The surface this binder covers is made up of an exposed β-strand, the loops at either end of it and neighbouring helices, with a patch of aromatic and aliphatic side chains beside the strand. It belongs to a LytR/AlgR family response regulator transcription factor from Paeniclostridium. The binder, a 64-residue minibinder, lays its first strand along the target's strand and brings a helix over the patch.

Target sequence: MLKIAICEDEQSQRELVKNYINRSLLNKNYEIFEFKSGEELIANYPQKLDILFLDIQMEEINGMDTARTIRTFDNNVEIIFITGIWDYVQEGYEVRAYRYIIKPIGFDNFDSQLNLCIREIENKKKA

Starting binder sequence: MRLRLQPILFYKKDGKDYVELTVQDISNGDDPDDLTGLYYLLFPATKKGFKAIKKVIKELKKMQ

Predicted structure:
Amino acid sequence: MLKIAICEDEQSQRELVKNYINRSLLNKNYEIFEFKSGEELIANYPQKLDILFLDIQMEEINGMDTARTIRTFDNNVEIIFITGIWDYVQEGYEVRAYRYIIKPIGFDNFDSQLNLCIREIENKKKA
Amino acid sequence: MRLRLQPILFYKKDGKDYVELTVQDISNGDDPDDLTGLYYLLFPATKKGFKAIKKVIKELKKMQ
């Protein structure tokens, strides 16, 4: 069972990503965890999280600081940034993100990226 | 000319880390599901590579 988190403070953007996940993973076993802030995600971090969709533009702690904090205790989760900010590509590399995605992203592109990420997770489990 | 940045990939090849920027020409339409007009730019994940990436992103932002 895949465990997938969405961390984004804007409800419409969270619903979009959730809709895309539901459409992409139809008839598959997965669980979605939603968080409105980096603080909430860290405080309630799911056990054995597989994939984290993370926005950078969040108040209090931003998504990049959130990712850095997560990497102090979870080096395995695949982090996919989906953001309106263009300027943190190097930082995305440094936290070992899987992808850095500039909004907007359409469903077909999202579906392709998610399925490639799942294959990478499955390949690592076989190794 | 109108350009959009596609998902940025971080990957390893032959023991070295790379960043791939895919730039899309959207001058004739900005449908997010249209994947035509793609140009691939590959950079090493080094100080010089990220300096070049920042310059490309700066130019892409000017074209918005």

All structures and outcomes here come from computed models of the complex, not from measurements. Residues numbered up to 64 below are the binder's, and all those with higher numbers are the target's. Each mutant is made from the current lead, initially the starting binder, and its swaps are kept only if it comes out ahead.

What does p.Ala45Val do? Ala45 sits in a binder loop and rests against the target's Tyr93.

Result: Predicted binding is essentially unchanged. Val45 meets the same tyrosine, so the site seems to tolerate a slightly larger nonpolar group without rewarding it.

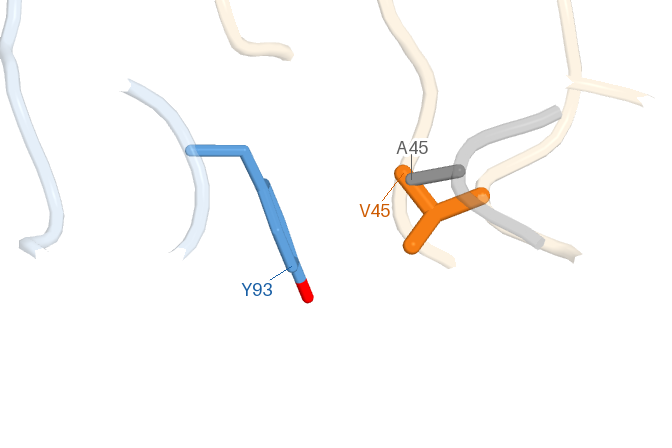
Close-up of p.Ala45Val beside Tyr93, with the old side chain in gray, the new one in orange and the target in blue. The close-ups each come from a single predicted structure, whose polar contacts are dashed; the description keeps to bonds found in a majority of the models.

How does p.Pro7Gln + p.Leu9Tyr fare? In the binder's first strand, Pro7 touches Ile101, Asn109 and Gln113, while Leu9 lies against Arg99.

Result: This mutant is predicted to bind better and becomes the current lead. Gln7 only grazes the target, but Tyr9 keeps Arg99, adds Tyr98 and hydrogen-bonds to Glu120. Gln6 trades its bond to Asn109 for a backbone hydrogen bond with Ile102. Removing proline may let the strands pair more fully, though either swap could supply the gain.

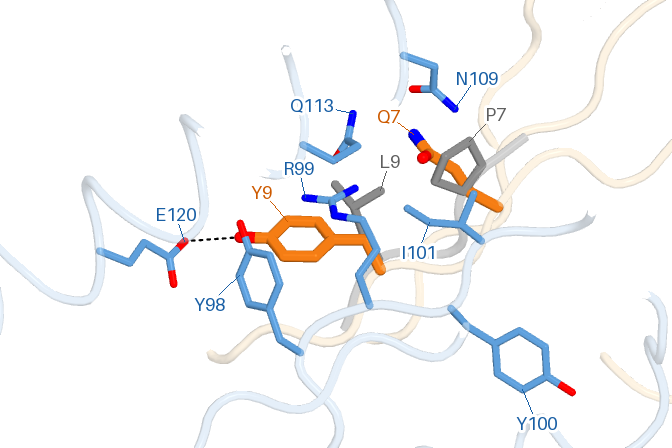
The swaps p.Pro7Gln + p.Leu9Tyr, with target residues including Tyr98, Arg99, Ile101 and Glu120.

What follows from p.Gln6Thr + p.Tyr9Trp? Gln6 pairs with Ile102 through its backbone, and Tyr9 contacts Tyr98, Arg99 and Glu120.

Result: The pair is predicted to be neutral. Thr6 preserves the backbone bond, while Trp9 retains only Arg99. New hydrogen bonds from Gln7 to Arg99 and Gln113 may offset the losses.

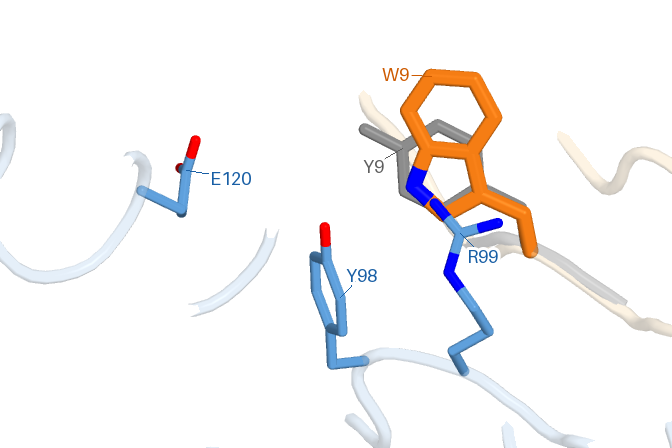
The p.Tyr9Trp swap near Tyr98, Arg99 and Glu120.

What happens with p.Ile57Leu + p.Lys61Phe? Both residues reach from the binder's helix to Trp86, and Lys61 also forms a salt bridge with Asp87.

Result: Predicted binding is reduced. Both new side chains still touch Trp86, but the salt bridge is gone, and Leu5 and Leu60 lose contact with the tryptophan. The missing charge pair and the disturbed packing are both plausible causes.

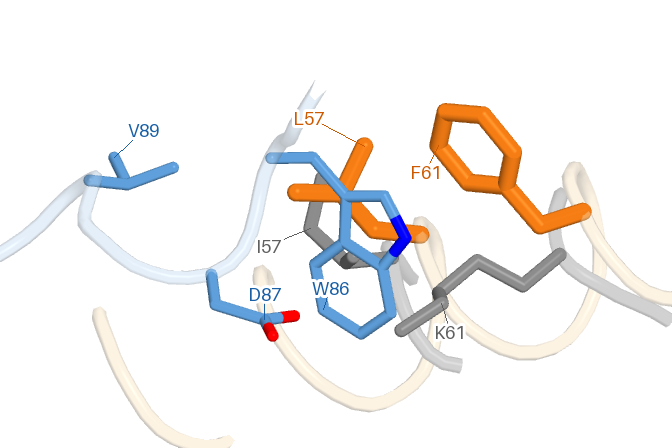
The swaps p.Ile57Leu + p.Lys61Phe, with Trp86, Asp87 and Val89.

Does p.Gln6Asn change anything? Gln6, in the first strand, is hydrogen-bonded to Ile102 backbone to backbone.

Result: The swap is predicted to improve binding, and Asn6 joins Gln7 and Tyr9 in the current lead. The backbone bond persists and Tyr9 loses its contact with Tyr98, so the contacts do not explain why the shorter amide is favored.

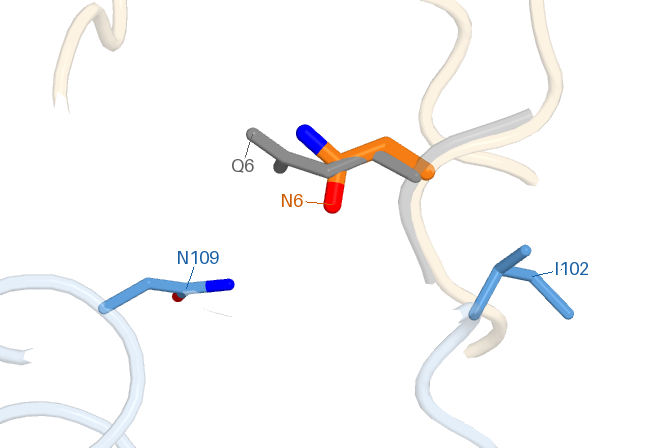
The p.Gln6Asn swap beside Ile102 and Asn109.

Where does p.Gln7Pro + p.Phe10Tyr land? In the current lead, Gln7 touches Ile101 and hydrogen-bonds to Asn109. Farther along the strand, Phe10 sits among Gly92, Tyr93, Ala97 and Tyr100.

Result: It comes out far behind in the prediction. Tyr10 fills the same pocket and adds a hydrogen bond to the backbone of Val89, and Pro7 touches Ile101 and Gln113, but Asn6 no longer pairs with Ile102. That bond was also absent from the starting binder with its Pro7, which suggests that proline interferes with strand pairing.

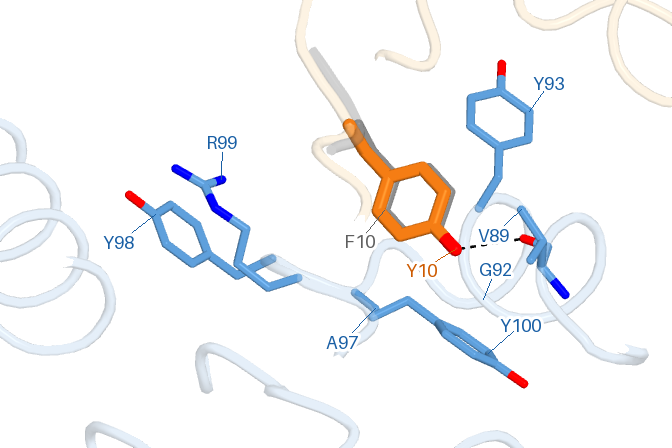
The p.Phe10Tyr swap among Val89, Gly92, Tyr93, Ala97 and Tyr100.

What is the effect of p.Leu5Ile + p.Phe50Glu? Leu5 in the first strand contacts Trp86 and Ile102, and Phe50 in the helix covers Val89, Gln90 and Tyr93.

Result: Predicted binding is greatly reduced. The model offers no reliable placement of the binder, so new contacts cannot be read. A carboxylate on a largely nonpolar patch is probably costly, although the branching of Ile5 may also matter.

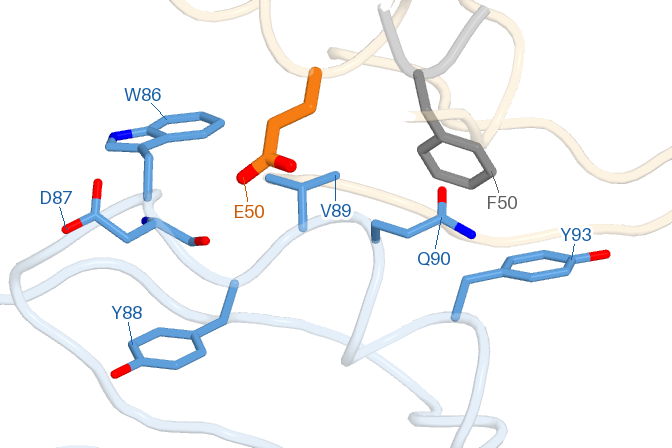
The p.Phe50Glu swap, with target residues including Val89, Gln90 and Tyr93.

How does p.Asn6Met compare with the current lead? Asn6 meets the target through its backbone bond with Ile102.

Result: The mutant is predicted to bind worse. Met6 keeps that bond and even adds contact with Asn109, so no lost contact accounts for the outcome. Since glutamine also trails asparagine, the position may prefer a short polar side chain.

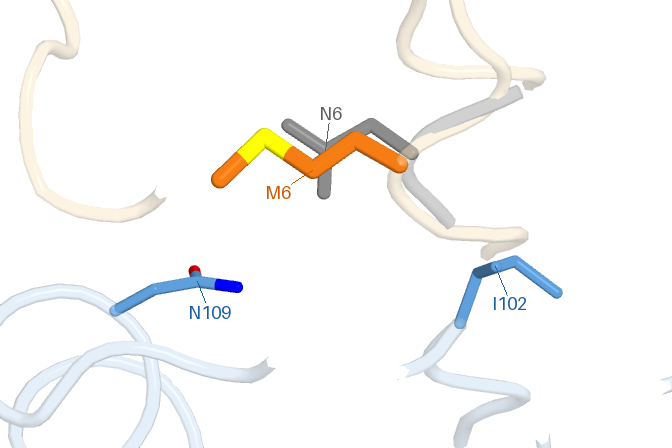
The p.Asn6Met swap next to Ile102 and Asn109.

What comes of p.Tyr9Ile + p.Phe10Ile? Tyr9 now lies along Arg99 and hydrogen-bonds to Gln113, while Phe10 occupies the pocket of Gly92, Tyr93, Ala97 and Tyr100.

Result: Together the swaps are predicted to impair binding. Ile9 keeps Arg99 but cannot make the hydrogen bond, and Ile10 reaches only Tyr93. Isoleucine generally suits strands, yet here it seems to lack the reach of the aromatic rings.

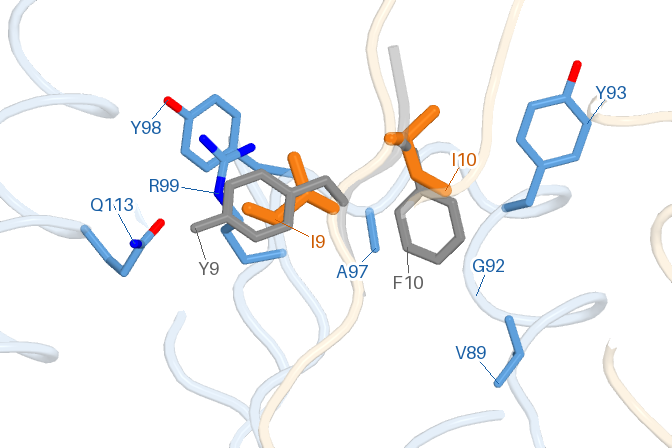
The swaps p.Tyr9Ile + p.Phe10Ile, with Gly92, Tyr93, Ala97, Arg99 and Gln113.

What does p.Phe10Tyr + p.Ile53Gln do? Phe10 sits in its pocket beside Tyr93, and Ile53 reaches from the helix to Val89.

Result: Predicted binding stays about the same, so neither swap is kept. Tyr10 preserves the pocket contacts and bonds to the backbone of Val89, which Gln53 still touches. Lys54 gains a hydrogen bond to Gln90, while Phe50 loses Val89. The polar gains may be balanced by poorer nonpolar packing.

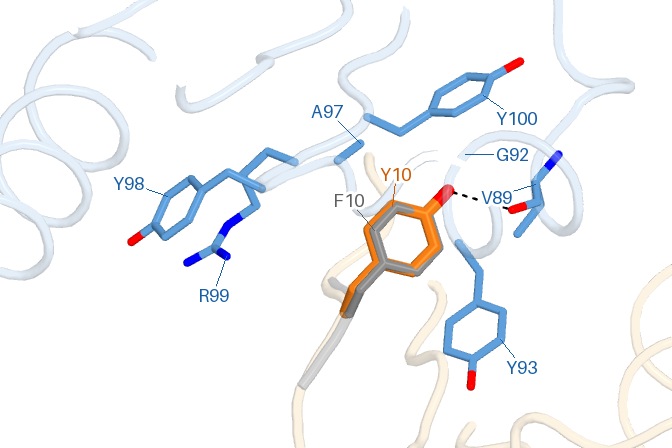
The p.Phe10Tyr swap, shown with Val89, Gly92, Tyr93, Ala97 and Tyr100.

How does p.Pro32Ala + p.Ala45Glu fare? Both are binder loop positions, with Pro32 against Pro104 and Ile105, and Ala45 against Tyr93.

Result: The combination is predicted to be strongly deleterious. Ala32 keeps only Pro104, Glu45 remains against Tyr93, and Gln7 loses Ile101. A more flexible loop, a charge beside the aromatic ring or both could be responsible.

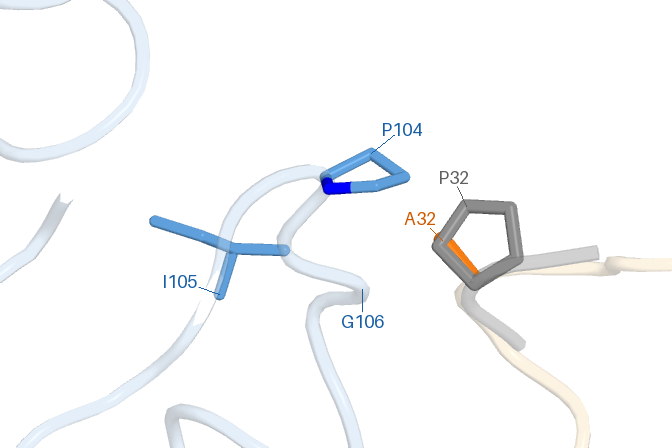
The p.Pro32Ala swap beside Pro104, Ile105 and Gly106.

What happens with p.Phe10Asp? The ring of Phe10 contacts Gly92, Tyr93, Ala97 and Tyr100.

Result: This mutant is predicted to bind far worse. Asp10 touches only Tyr93. As the sole swap, it shows how much the position matters in the model: a short, charged side chain probably leaves the pocket unfilled and is costly to draw out of water.

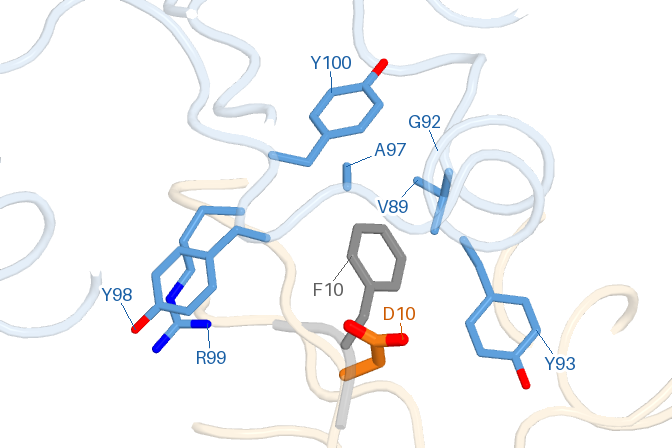
The p.Phe10Asp swap among Gly92, Tyr93, Ala97 and Tyr100.

Where does p.Asn6Pro + p.Gln64Glu land? Asn6 pairs with the backbone of Ile102, and Gln64, at the binder's C-terminus, leans on Trp86.

Result: It falls far behind in the prediction. Pro6 touches Trp86 instead of pairing with Ile102, and Glu64 makes no lasting contact. Leu5 also loses Ile102, and Gln7 loses Ile101. Proline has no backbone NH to donate and likely unzips this end of the strand, though a share for Glu64 cannot be excluded.

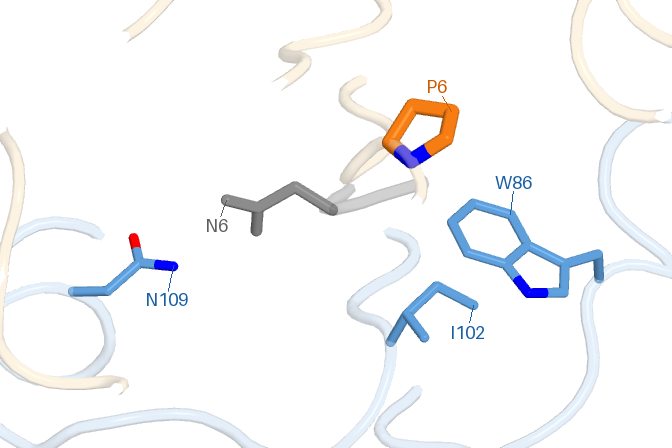
The p.Asn6Pro swap, with Trp86, Ile102 and Asn109.

What follows from p.Leu5Asn + p.Phe10Trp? Leu5 bridges Trp86 and Ile102, while Phe10 occupies the pocket farther along the same strand.

Result: Predicted binding is sharply reduced. Trp10 keeps the pocket contacts and hydrogen-bonds to the backbone of Ala97, but Asn5 merely brushes its partners. Arg4 and Leu60 lose Trp86, and Ile53 loses Val89. Removing leucine probably loosens the nonpolar cluster, and the bulkier ring may add strain.

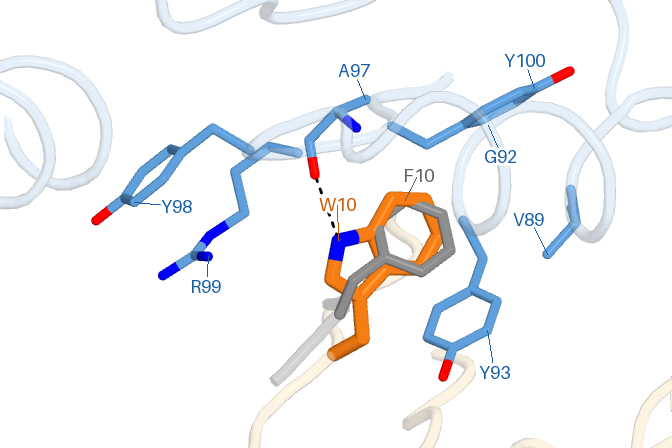
The p.Phe10Trp swap near Gly92, Tyr93, Ala97 and Tyr100.

What is the effect of p.Phe10Tyr + p.Tyr11Phe? Phe10 contacts Gly92, Tyr93, Ala97 and Tyr100, whereas its strand neighbour Tyr11 has no persistent contact with the target.

Result: The pair is predicted to be beneficial, and both swaps enter the current lead. Tyr10 keeps the pocket, adds Arg99, bonds to the backbone of Val89 and pairs its own backbone with Tyr98. Tyr9 regains Tyr98, Gln7 loses its bond to Asn109, and Phe11 stays off the target. Extended strand pairing may explain the gain, but the earlier Tyr10 mutants did not come out ahead, so neither swap can be credited alone.

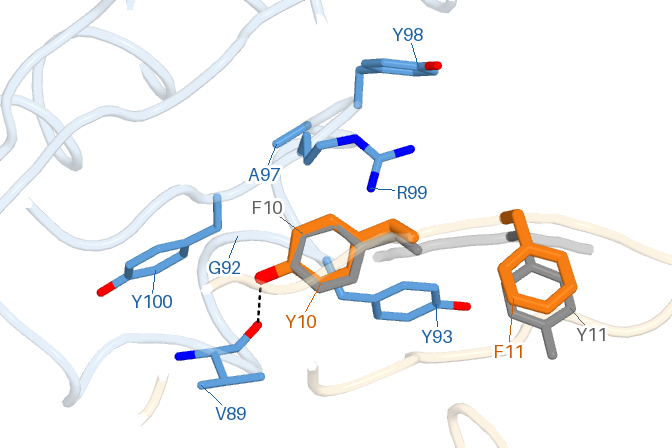
The swaps p.Phe10Tyr + p.Tyr11Phe, with Val89, Tyr93, Tyr98, Arg99 and Tyr100.

What comes of p.Asp30Asn + p.Leu60Pro? Asp30, in a loop, just skims Pro104, and Leu60 in the helix rests on Trp86.

Result: The mutant is predicted to bind much worse. Neither new residue holds a target contact, Arg4 loses Trp86, and the backbone bond between Tyr10 and Tyr98 disappears. Proline distorting the helix is the likelier cause, although it is not tested alone.

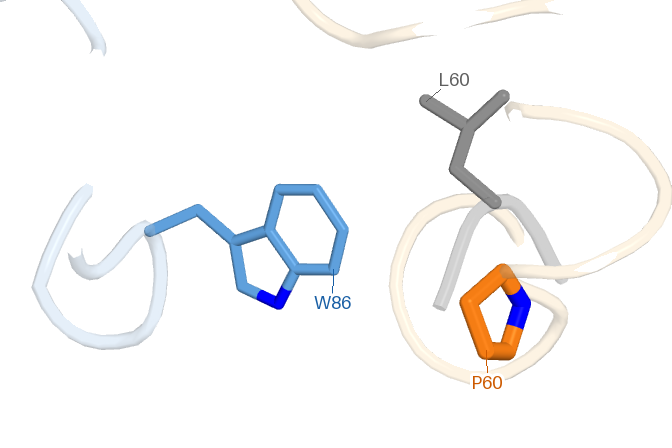
The p.Leu60Pro swap beside Trp86.

How does p.Ile8Met + p.Val19Tyr compare with the current lead? Ile8 touches Val89 and Tyr100 and pairs with the latter's backbone. Val19, in the second strand, scarcely reaches Val89.

Result: These swaps are predicted to impair binding severely. Met8 keeps the old contacts and Tyr19 presses against Val89 and Tyr93, but Tyr10 loses Gly92 and its hydrogen bond to Val89. The added bulk may crowd Tyr10 out of position.

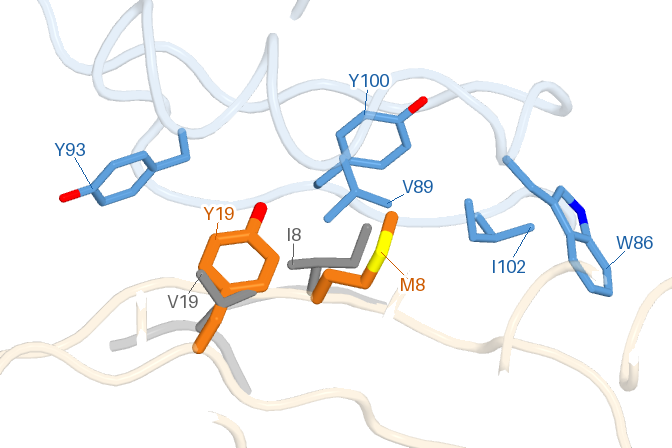
The swaps p.Ile8Met + p.Val19Tyr, with Trp86, Val89, Tyr93, Tyr100 and Ile102.

What does p.Leu5Arg do? Leu5 lies against both Trp86 and Ile102.

Result: This single swap is predicted to be highly deleterious. Arg5 leaves both partners and makes only glancing contact with Asn109. Asn6 moves against Trp86 and Ile102, while Arg4 loses Trp86 and its hydrogen bond to the backbone of Lys103. The nonpolar site apparently rejects the long, charged side chain, and the start of the strand rearranges.

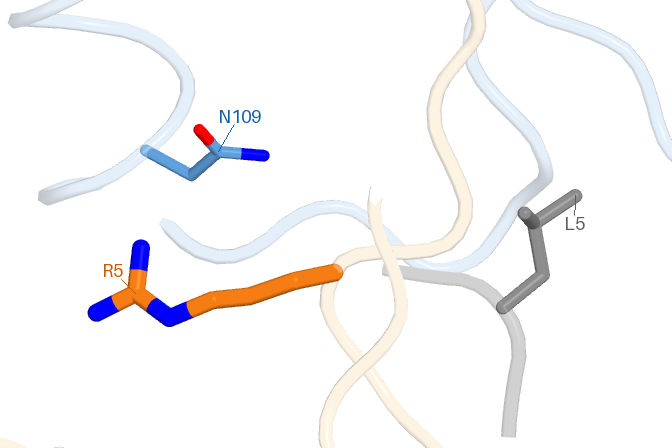
The p.Leu5Arg swap near Asn109, with the old binder laid onto the new pose.

What happens with p.Leu5Phe + p.Gln7Arg? Leu5 contacts Trp86 and Ile102, and Gln7 rests against Ile101.

Result: Predicted binding is much reduced. Phe5 and Arg7 keep the same partners, but Arg4 again loses Trp86 and Lys103, Tyr9 loses Tyr98, and the binder's Asp33 comes close to the like-charged Asp108. The larger side chains may shift the binder on the target, with the share of each unknown.

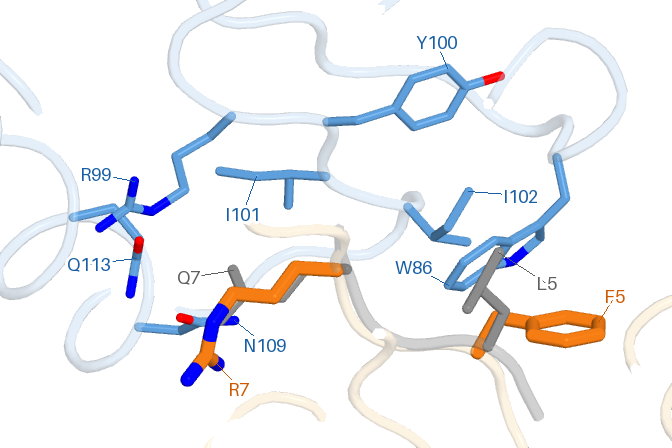
The swaps p.Leu5Phe + p.Gln7Arg, with target residues including Trp86, Ile101 and Ile102.

The best design overall carries p.Gln6Asn + p.Pro7Gln + p.Leu9Tyr + p.Phe10Tyr + p.Tyr11Phe. It is predicted to bind far better than the starting binder, and its interface is modelled with confidence.

Final binder sequence: MRLRLNQIYYFKKDGKDYVELTVQDISNGDDPDDLTGLYYLLFPATKKGFKAIKKVIKELKKMQ

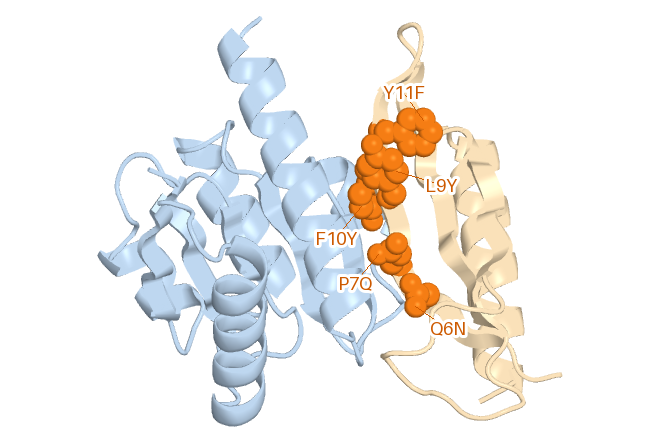
The whole final complex, with the target in pale blue, the binder in pale orange and the side chains that differ from the start as orange spheres.

The predictions favor a binder whose first strand pairs along the target's, with backbone bonds from positions 6, 8 and 10 to Ile102, Tyr100 and Tyr98. On that strand, they favor leucine at 5 against Trp86 and Ile102, a short amide at 6, and a phenylalanine or tyrosine ring at 10 in the pocket beside Tyr93. The best design also has glutamine at 7, isoleucine at 8, tyrosine at 9 over Tyr98 and Arg99, and phenylalanine at 11, although these positions were varied only in pairs.

Around the strand, again judging from paired swaps, the predictions favor nonpolar helix residues at 50, 57 and 60 over Tyr93, Val89 and Trp86, lysine at 61 opposite Asp87, proline at 32 and a small nonpolar residue at 45. They disfavor a charge at 5 or 10, and mutants also fall behind when they put proline at 6, 7 or 60, glutamate at 45 or 50, or extra bulk at 5 or 19.